Scientist: The binder, an antibody Fv, covers a mostly helical surface of a DUF1798 family protein from Bacillaceae, along with part of a loop.

The target sequence is: MNNNDLEKYTKELVFYTEESYQRYFELMEDESINYDFFEVVKPYADKVKDVADEWKNIATIWIKEEKPKYLHLIQIETTYDHILSFTVSGFYRDTKQKRFKDTYQSILYVLNQIVEK

The starting heavy and light chains, each numbered sequentially, are: VH: EVKLVESGGGLVQPGGSLSLSCAASGFTFSDYTMTWVRQPPGKALEWLALIRDKAYGSTTEYSASVKGRFTISRDNSQSILYLQMNALRAEDSATYYCTRDPQSPSDTEYWGQGTTLTVSS VL: DIQMTQSPASLSVSVGETVTITCRATKNIENRLAWYQQKQGRSPQLLVYAAKVLLDGVPSRFSGSGSGTQFSLRINSLQSEDFGNYYCQHRSLKIRTFGGGTKLEIK

The predicted pose of the binder on its target:
Amino acid sequence: MNNNDLEKYTKELVFYTEESYQRYFELMEDESINYDFFEVVKPYADKVKDVADEWKNIATIWIKEEKPKYLHLIQIETTYDHILSFTVSGFYRDTKQKRFKDTYQSILYVLNQIVEK
Amino acid sequence: EVKLVESGGGLVQPGGSLSLSCAASGFTFSDYTMTWVRQPPGKALEWLALIRDKAYGSTTEYSASVKGRFTISRDNSQSILYLQMNALRAEDSATYYCTRDPQSPSDTEYWGQGTTLTVSS
Amino acid sequence: DIQMTQSPASLSVSVGETVTITCRATKNIENRLAWYQQKQGRSPQLLVYAAKVLLDGVPSRFSGSGSGTQFSLRINSLQSEDFGNYYCQHRSLKIRTFGGGTKLEIK
Repeated sequence: MNNNDLEKYTKELVFYTEESYQRYFELMEDESINYDFFEVVKPYADKVKDVADEWKNIATIWIKEEKPKYLHLIQIETTYDHILSFTVSGFYRDTKQKRFKDTYQSILYVLNQIVEK
Repeated sequence: EVKLVESGGGLVQPGGSLSLSCAASGFTFSDYTMTWVRQPPGKALEWLALIRDKAYGSTTEYSASVKGRFTISRDNSQSILYLQMNALRAEDSATYYCTRDPQSPSDTEYWGQGTTLTVSS
Repeated sequence: DIQMTQSPASLSVSVGETVTITCRATKNIENRLAWYQQKQGRSPQLLVYAAKVLLDGVPSRFSGSGSGTQFSLRINSLQSEDFGNYYCQHRSLKIRTFGGGTKLEIK
């Protein structure tokens, strides 16, 4: 509804984005790690989606009402899609490292603009 | 509501063994990564070990300072975290804390009150 | 292994001043750094994770910065409740190494 809710959900998505980034690189450093889809990946993805859905709704309203200078609606929609794919792809070794890093930076650029620390 | 209560500290001789426990309540214990951290009187915090949640297979990690001497474990049915300490040395004298990792920015990291171990000859 | 070096070891400052505490890692840890506050006689509290992200309830006068091997915690307009010990921590899914701490005292 308001800036507190937008900030709350944005910070939650930052948390999941950072955690997924760290998970991927630790996965790449330790070949013994394997993540079960039903016990680990799916529950995580569902949790992220629940927060991302709320974030997208609130951020869309915020863009239309406040019209921030450096953010547009398409960036909200793109970031939503990236968050959903990024937080899943971080569980798998075959995810390409350069693309993963680039997506991470793109997600955080948008999320940090909203947080405005 | 979230509570972590350490117990089992006391006085031991060098070379001795002691088991600490941390009783957890107010949250779904098996869903959280738990750690042990110690602090000697007037000195810095030192991380000792972690044990991951059930979904990650309750896997463990240790600091170099205690690897091979200390063992972290958990009983998810009773919501108890353990630290088995063997081959104790004077430098192991400290207050020992259990902690619960956060899972979101609003899910604070919880620390117990600590239990004190003194290793003295 | 990766070591964390904090400086200064102690600071004596007045309410209202701005302070900066630094932390250096012996290897590149990217943004995998946390900051803790420990008030006398109390358990530590996590303030910052991922170098820059404040936990809920942490006053906005706190800010974290840095990446790689060099990190800072800045406290603007210091309040009386901010005195105590501050620790950086290499915080990852695998490693939780603390720095040596910084004692922040009233001048």

Colleague: That surface mixes charged side chains with exposed aromatic ones. Every structure and verdict here comes from computation, not from measured affinities.

Scientist: Is binding better after heavy Tyr56Asp, or not?

Colleague: Not. It's predicted to be worse. In CDR-H2, tyrosine hydrogen-bonds to target Arg23 and rests against Tyr35 and Val40. Aspartate only grazes Tyr35, apparently too short to serve this patch.

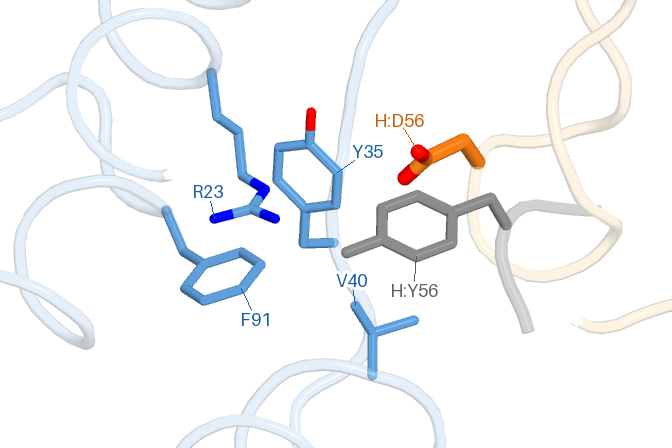
Heavy Tyr56Asp near target Arg23, Tyr35 and Val40, with the old side chain gray, the new orange and target residues blue. In every panel, a dashed line is a polar contact in that particular model; the text follows the consensus of the predictions, so the two can differ.

Scientist: Would light Tyr49Lys disrupt binding?

Colleague: Yes, severely, by prediction. This framework tyrosine lies against target Phe15, and with lysine no reliable pose emerges. A flexible, charged chain is probably a poor substitute for ring-to-ring contact.

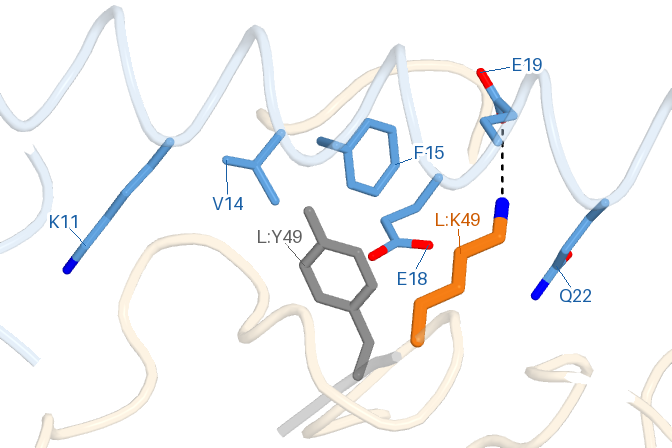
Light Tyr49Lys with target Val14, Phe15 and Glu18.

Scientist: Classify light Asn31Asp as affinity-enhancing, affinity-reducing or neutral.

Colleague: Strongly affinity-reducing, as modelled. The CDR-L1 asparagine hydrogen-bonds to target Glu18 and Tyr104, whereas aspartate leaves the pose uncertain. It likely brings a repelling negative charge up to Glu18.

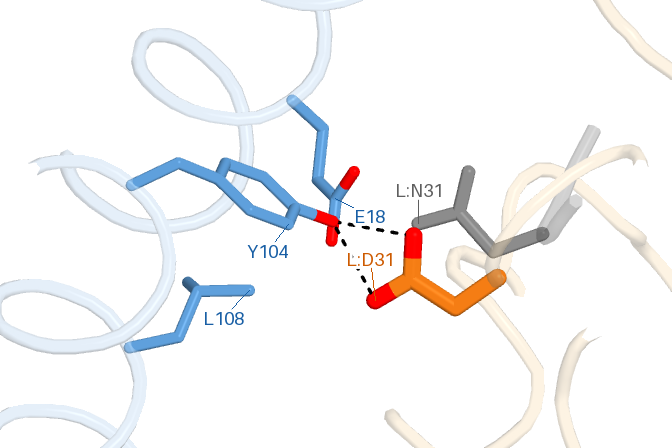
Light Asn31Asp with target Glu18, Tyr104 and Leu108.

Scientist: How does light Lys52Phe fare?

Colleague: It fares better in the prediction and becomes the incumbent. The CDR-L2 lysine has no stable partner, but phenylalanine settles against target Asn112, plausibly extending the interface with its flat face. Light Glu30 also gains contact with target Tyr21.

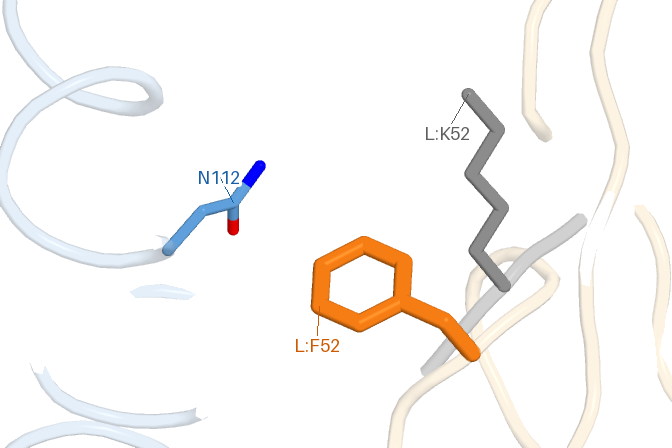
Light Lys52Phe beside target Asn112.

Scientist: Would it bind better or worse after light Phe52Glu?

Colleague: Far worse, apparently, in the model. Glutamate gives up target Asn112 and the pose shifts. Salt bridges form elsewhere, but heavy Arg52 loses its bridge to target Glu26, and heavy Tyr56 its bond to Arg23. The new pairings don't seem to compensate.

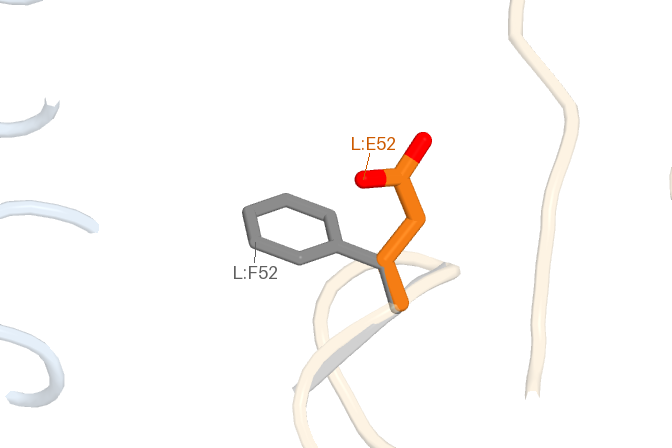
Light Phe52Glu, with the old binder superposed on the new pose and no target residue near enough to draw.

Scientist: Is binding better after light Asn31Ile?

Colleague: Better, yes, as computed, so it joins light Phe52 in the incumbent. Isoleucine trades the hydrogen bonds to target Glu18 and Tyr104 for packing against Glu18. Light Tyr49 also gains contact with Glu18, and light Val53 with target Val14. A glutamate has a hydrocarbon stem, and covering it may be worth more here than bonding to its tip.

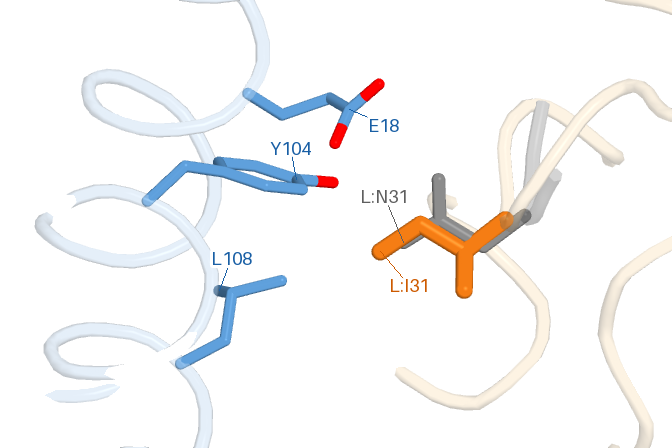
Light Asn31Ile with target Glu18, Tyr104 and Leu108.

Scientist: Would light Arg32Gly disrupt binding?

Colleague: Yes, the predicted disruption is large. The CDR-L1 arginine leans on target Gln22, while glycine scarcely reaches Glu18 or Gln22, and light Leu93 loses its backbone hydrogen bond to Gln22. Neighbours find new contacts, but removing the side chain probably leaves a gap.

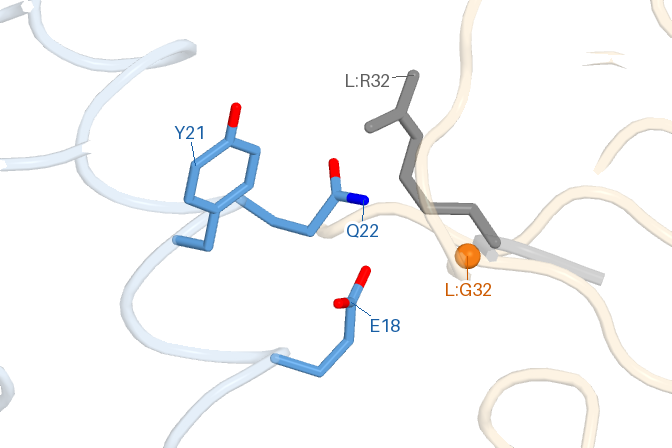
Light Arg32Gly with target Glu18, Tyr21 and Gln22.

Scientist: How would you classify heavy Arg52Leu together with heavy Ser104Phe?

Colleague: Sharply affinity-reducing, by prediction, with no dependable pose. Leucine cannot keep the CDR-H2 salt bridge to target Glu26. In CDR-H3, phenylalanine may crowd a spot where serine just brushes target Glu12, Phe15 and Tyr16. Either replacement could be responsible.

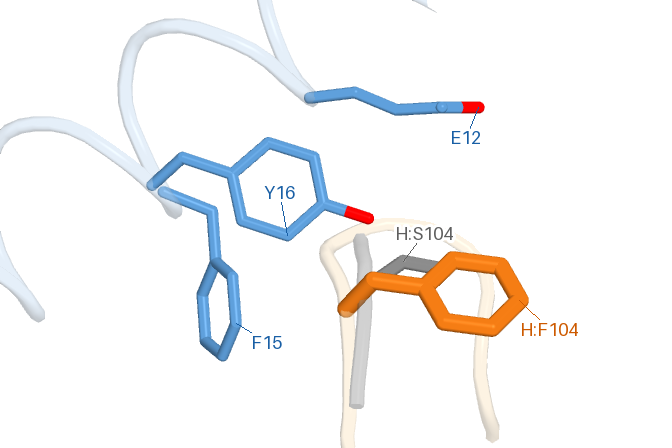
Heavy Ser104Phe with target Glu12, Phe15 and Tyr16.

Scientist: How does heavy Tyr56His with light Leu93Asn fare against the incumbent?

Colleague: It fares far worse in the model. Histidine keeps target Tyr35 but loses Arg23 and Val40. In CDR-L3, leucine lies across target Glu19, Gln22 and Arg23. Asparagine retains Gln22, backbone bond included, and hydrogen-bonds to Glu26, but abandons the other two. Both replacements give up Arg23, which may contribute.

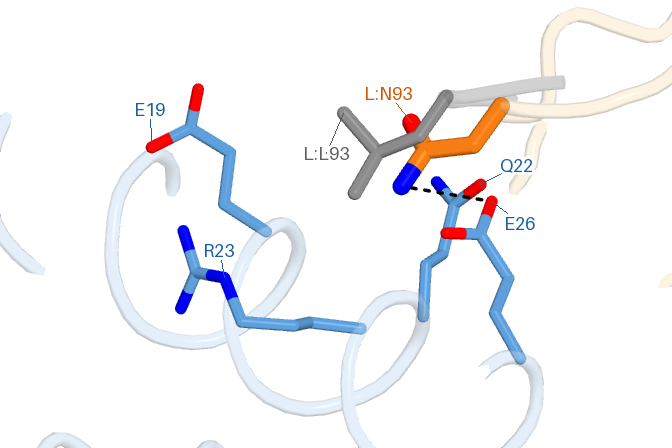
Light Leu93Asn with target Glu19, Gln22, Arg23 and Glu26.

Scientist: Would it bind better or worse after light Arg91Asn?

Colleague: Worse, the prediction says. Either residue at this CDR-L3 position only skims target Gln22, so direct contacts don't explain it. The effect may be indirect: light Tyr49 gains a bond to the backbone of target Lys11 but leaves Glu18, and light Val53 leaves Val14.

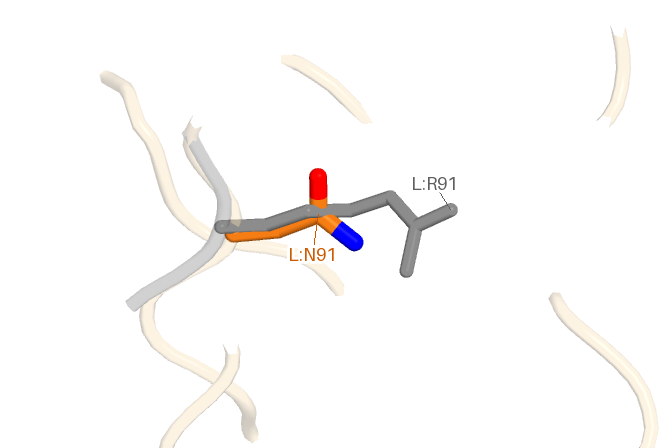
Light Arg91Asn, with no target residue close enough to draw.

Scientist: Is binding better after light Arg32Asn, or not?

Colleague: Not. It's computed to be much worse, although asparagine keeps the contact with target Gln22 and adds a hydrogen bond to it. Light Ile31 gains target Leu108, while light Tyr49 loses Glu18. Perhaps a short side chain reaches Gln22 only by disturbing the surrounding fit.

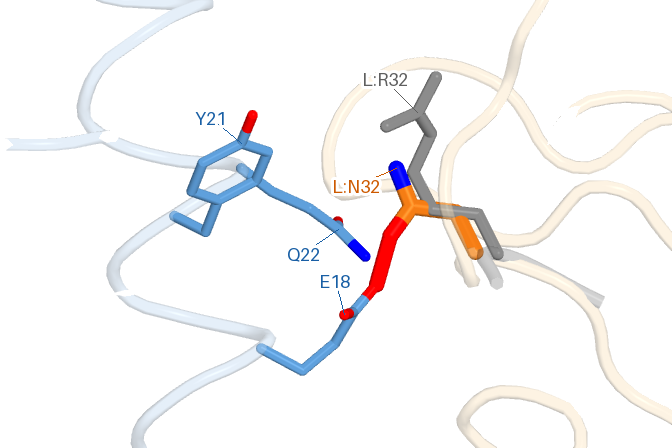
Light Arg32Asn with target Glu18, Tyr21 and Gln22.

Scientist: Would heavy Tyr56Leu with light Arg32Asn disrupt binding?

Colleague: Yes, modelled binding is badly disrupted. Leucine holds target Tyr35 and Val40 but cannot hydrogen-bond to Arg23. Asparagine again bonds to target Gln22, and light Tyr49 again loses Glu18. Since light Arg32Asn alone is so costly, the leucine's share is unclear.

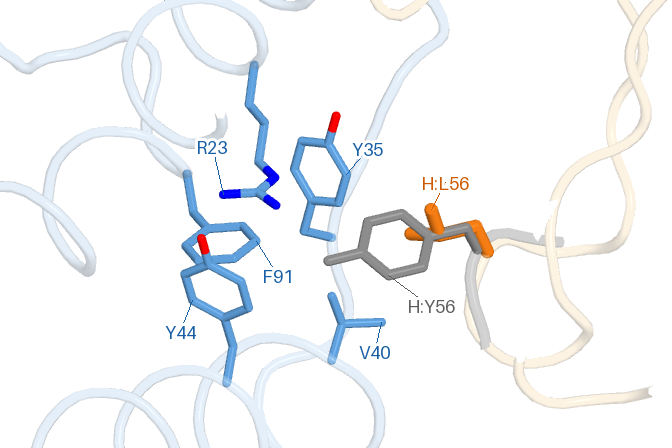
Heavy Tyr56Leu with target Arg23, Tyr35 and Val40.

Scientist: Classify heavy Tyr56His on its own.

Colleague: Affinity-reducing, as predicted. The smaller ring touches target Tyr35 but misses Arg23 and Val40, and light Tyr49 slips off Glu18. The drop is milder than with light Leu93Asn included, suggesting that replacement carries its own cost.

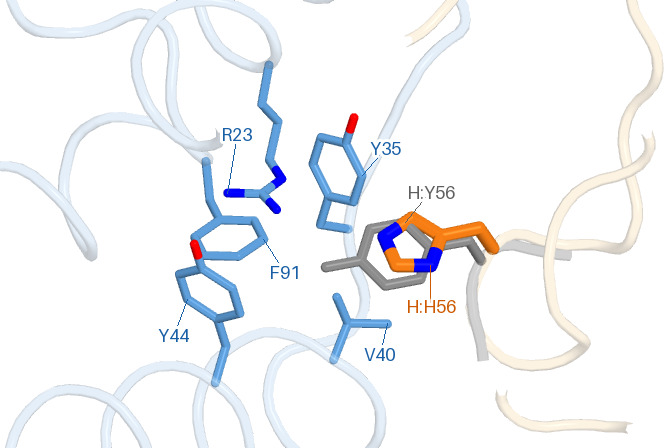
Heavy Tyr56His with target Arg23, Tyr35 and Val40.

Scientist: Briefly, how does heavy Tyr56Ala fare?

Colleague: It fares much worse, by computation. Alanine sustains none of tyrosine's contacts with target Arg23, Tyr35 and Val40. The site seems to need both the large ring and the hydroxyl's reach.

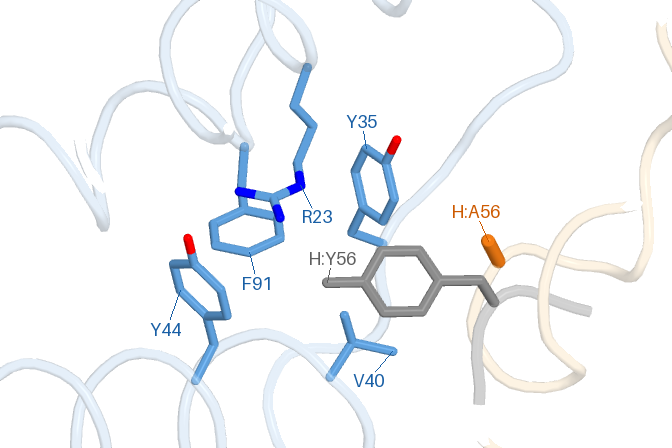
Heavy Tyr56Ala with target Arg23, Tyr35 and Val40.

Scientist: Would it bind better or worse after heavy Pro102Ile with light Arg32Gln?

Colleague: Better, in the prediction, and both enter the incumbent. In CDR-H3, proline hardly meets target Phe15, whereas isoleucine packs against the ring. Glutamine preserves arginine's contact with target Gln22, so length may matter more than charge there. The added nonpolar contact is a plausible source of the gain, but neither replacement appears alone.

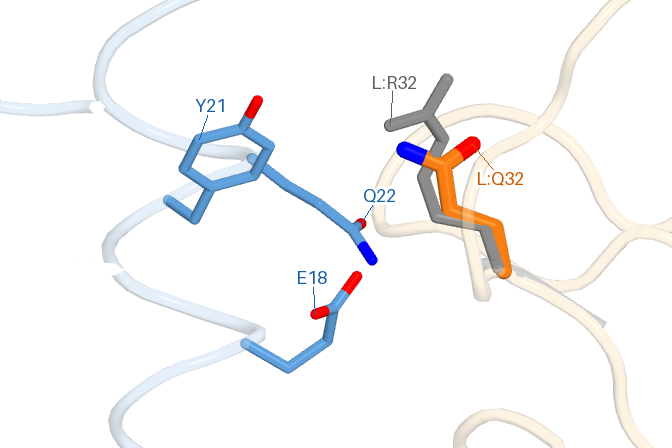
Light Arg32Gln with target Glu18, Tyr21 and Gln22.

Scientist: Is binding better after heavy Ile102Val with light Phe52Thr?

Colleague: No, it's expected to be worse. Valine still contacts target Phe15, but threonine loses phenylalanine's hold on Asn112. That points toward the light replacement, though the smaller valine could contribute too.

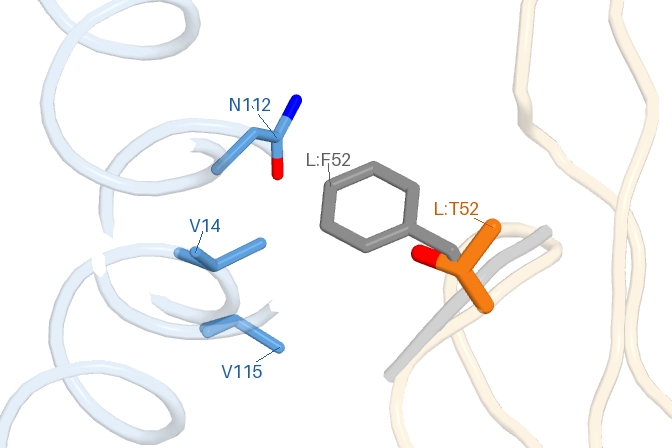
Light Phe52Thr with target Val14, Asn112 and Val115.

Scientist: Would light Asp56Trp disrupt binding?

Colleague: No, predicted binding looks undisturbed, and the incumbent stays. Neither residue at this CDR-L2 position has a lasting target contact, so the large ring probably adds little. Heavy Ser106 gains a hydrogen bond to target Glu12, without evident benefit.

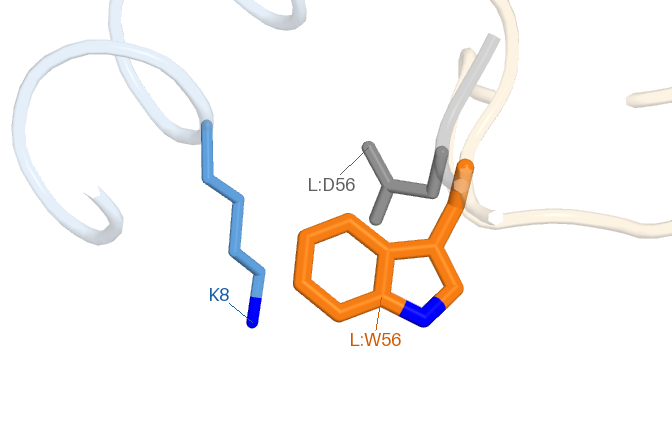
Light Asp56Trp near target Lys8.

Scientist: Which design is best overall?

Colleague: The one carrying heavy Pro102Ile and light Asn31Ile, Arg32Gln and Lys52Phe. It is predicted to bind far better than the start, with a confidently modelled interface.

Its sequences are: VH: EVKLVESGGGLVQPGGSLSLSCAASGFTFSDYTMTWVRQPPGKALEWLALIRDKAYGSTTEYSASVKGRFTISRDNSQSILYLQMNALRAEDSATYYCTRDIQSPSDTEYWGQGTTLTVSS VL: DIQMTQSPASLSVSVGETVTITCRATKNIEIQLAWYQQKQGRSPQLLVYAAFVLLDGVPSRFSGSGSGTQFSLRINSLQSEDFGNYYCQHRSLKIRTFGGGTKLEIK

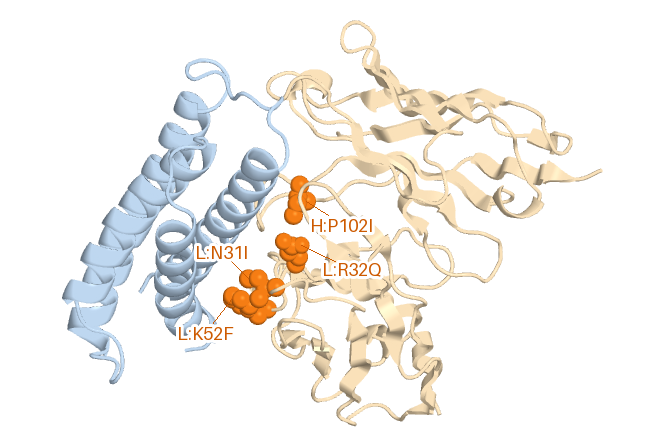
The final complex, with the target pale blue, the binder pale orange and side chains that differ from the start as orange spheres.

Scientist: So what does this target want from a binder?

Colleague: The predictions favor nonpolar and aromatic cover along its helices. Target Phe15 is surrounded by light Tyr49, heavy Ile102 and heavy Pro105. Target Glu18 suits a hydrophobic residue at light 31, and Asn112 an aromatic one at light 52. Around target Gln22, they favor a long side chain at light 32 and leucine at light 93, with arginine kept at light 91 as likely indirect support.

They also favor heavy Tyr56, spanning target Arg23, Tyr35 and Val40, and the best design retains the salt bridge from heavy Arg52 to target Glu26. Avoid acidic residues at light 31 or 52, lysine at light 49, and short side chains at heavy 56 or light 32. In these models, an extra hydrogen bond is no assurance of improvement when nearby packing is lost.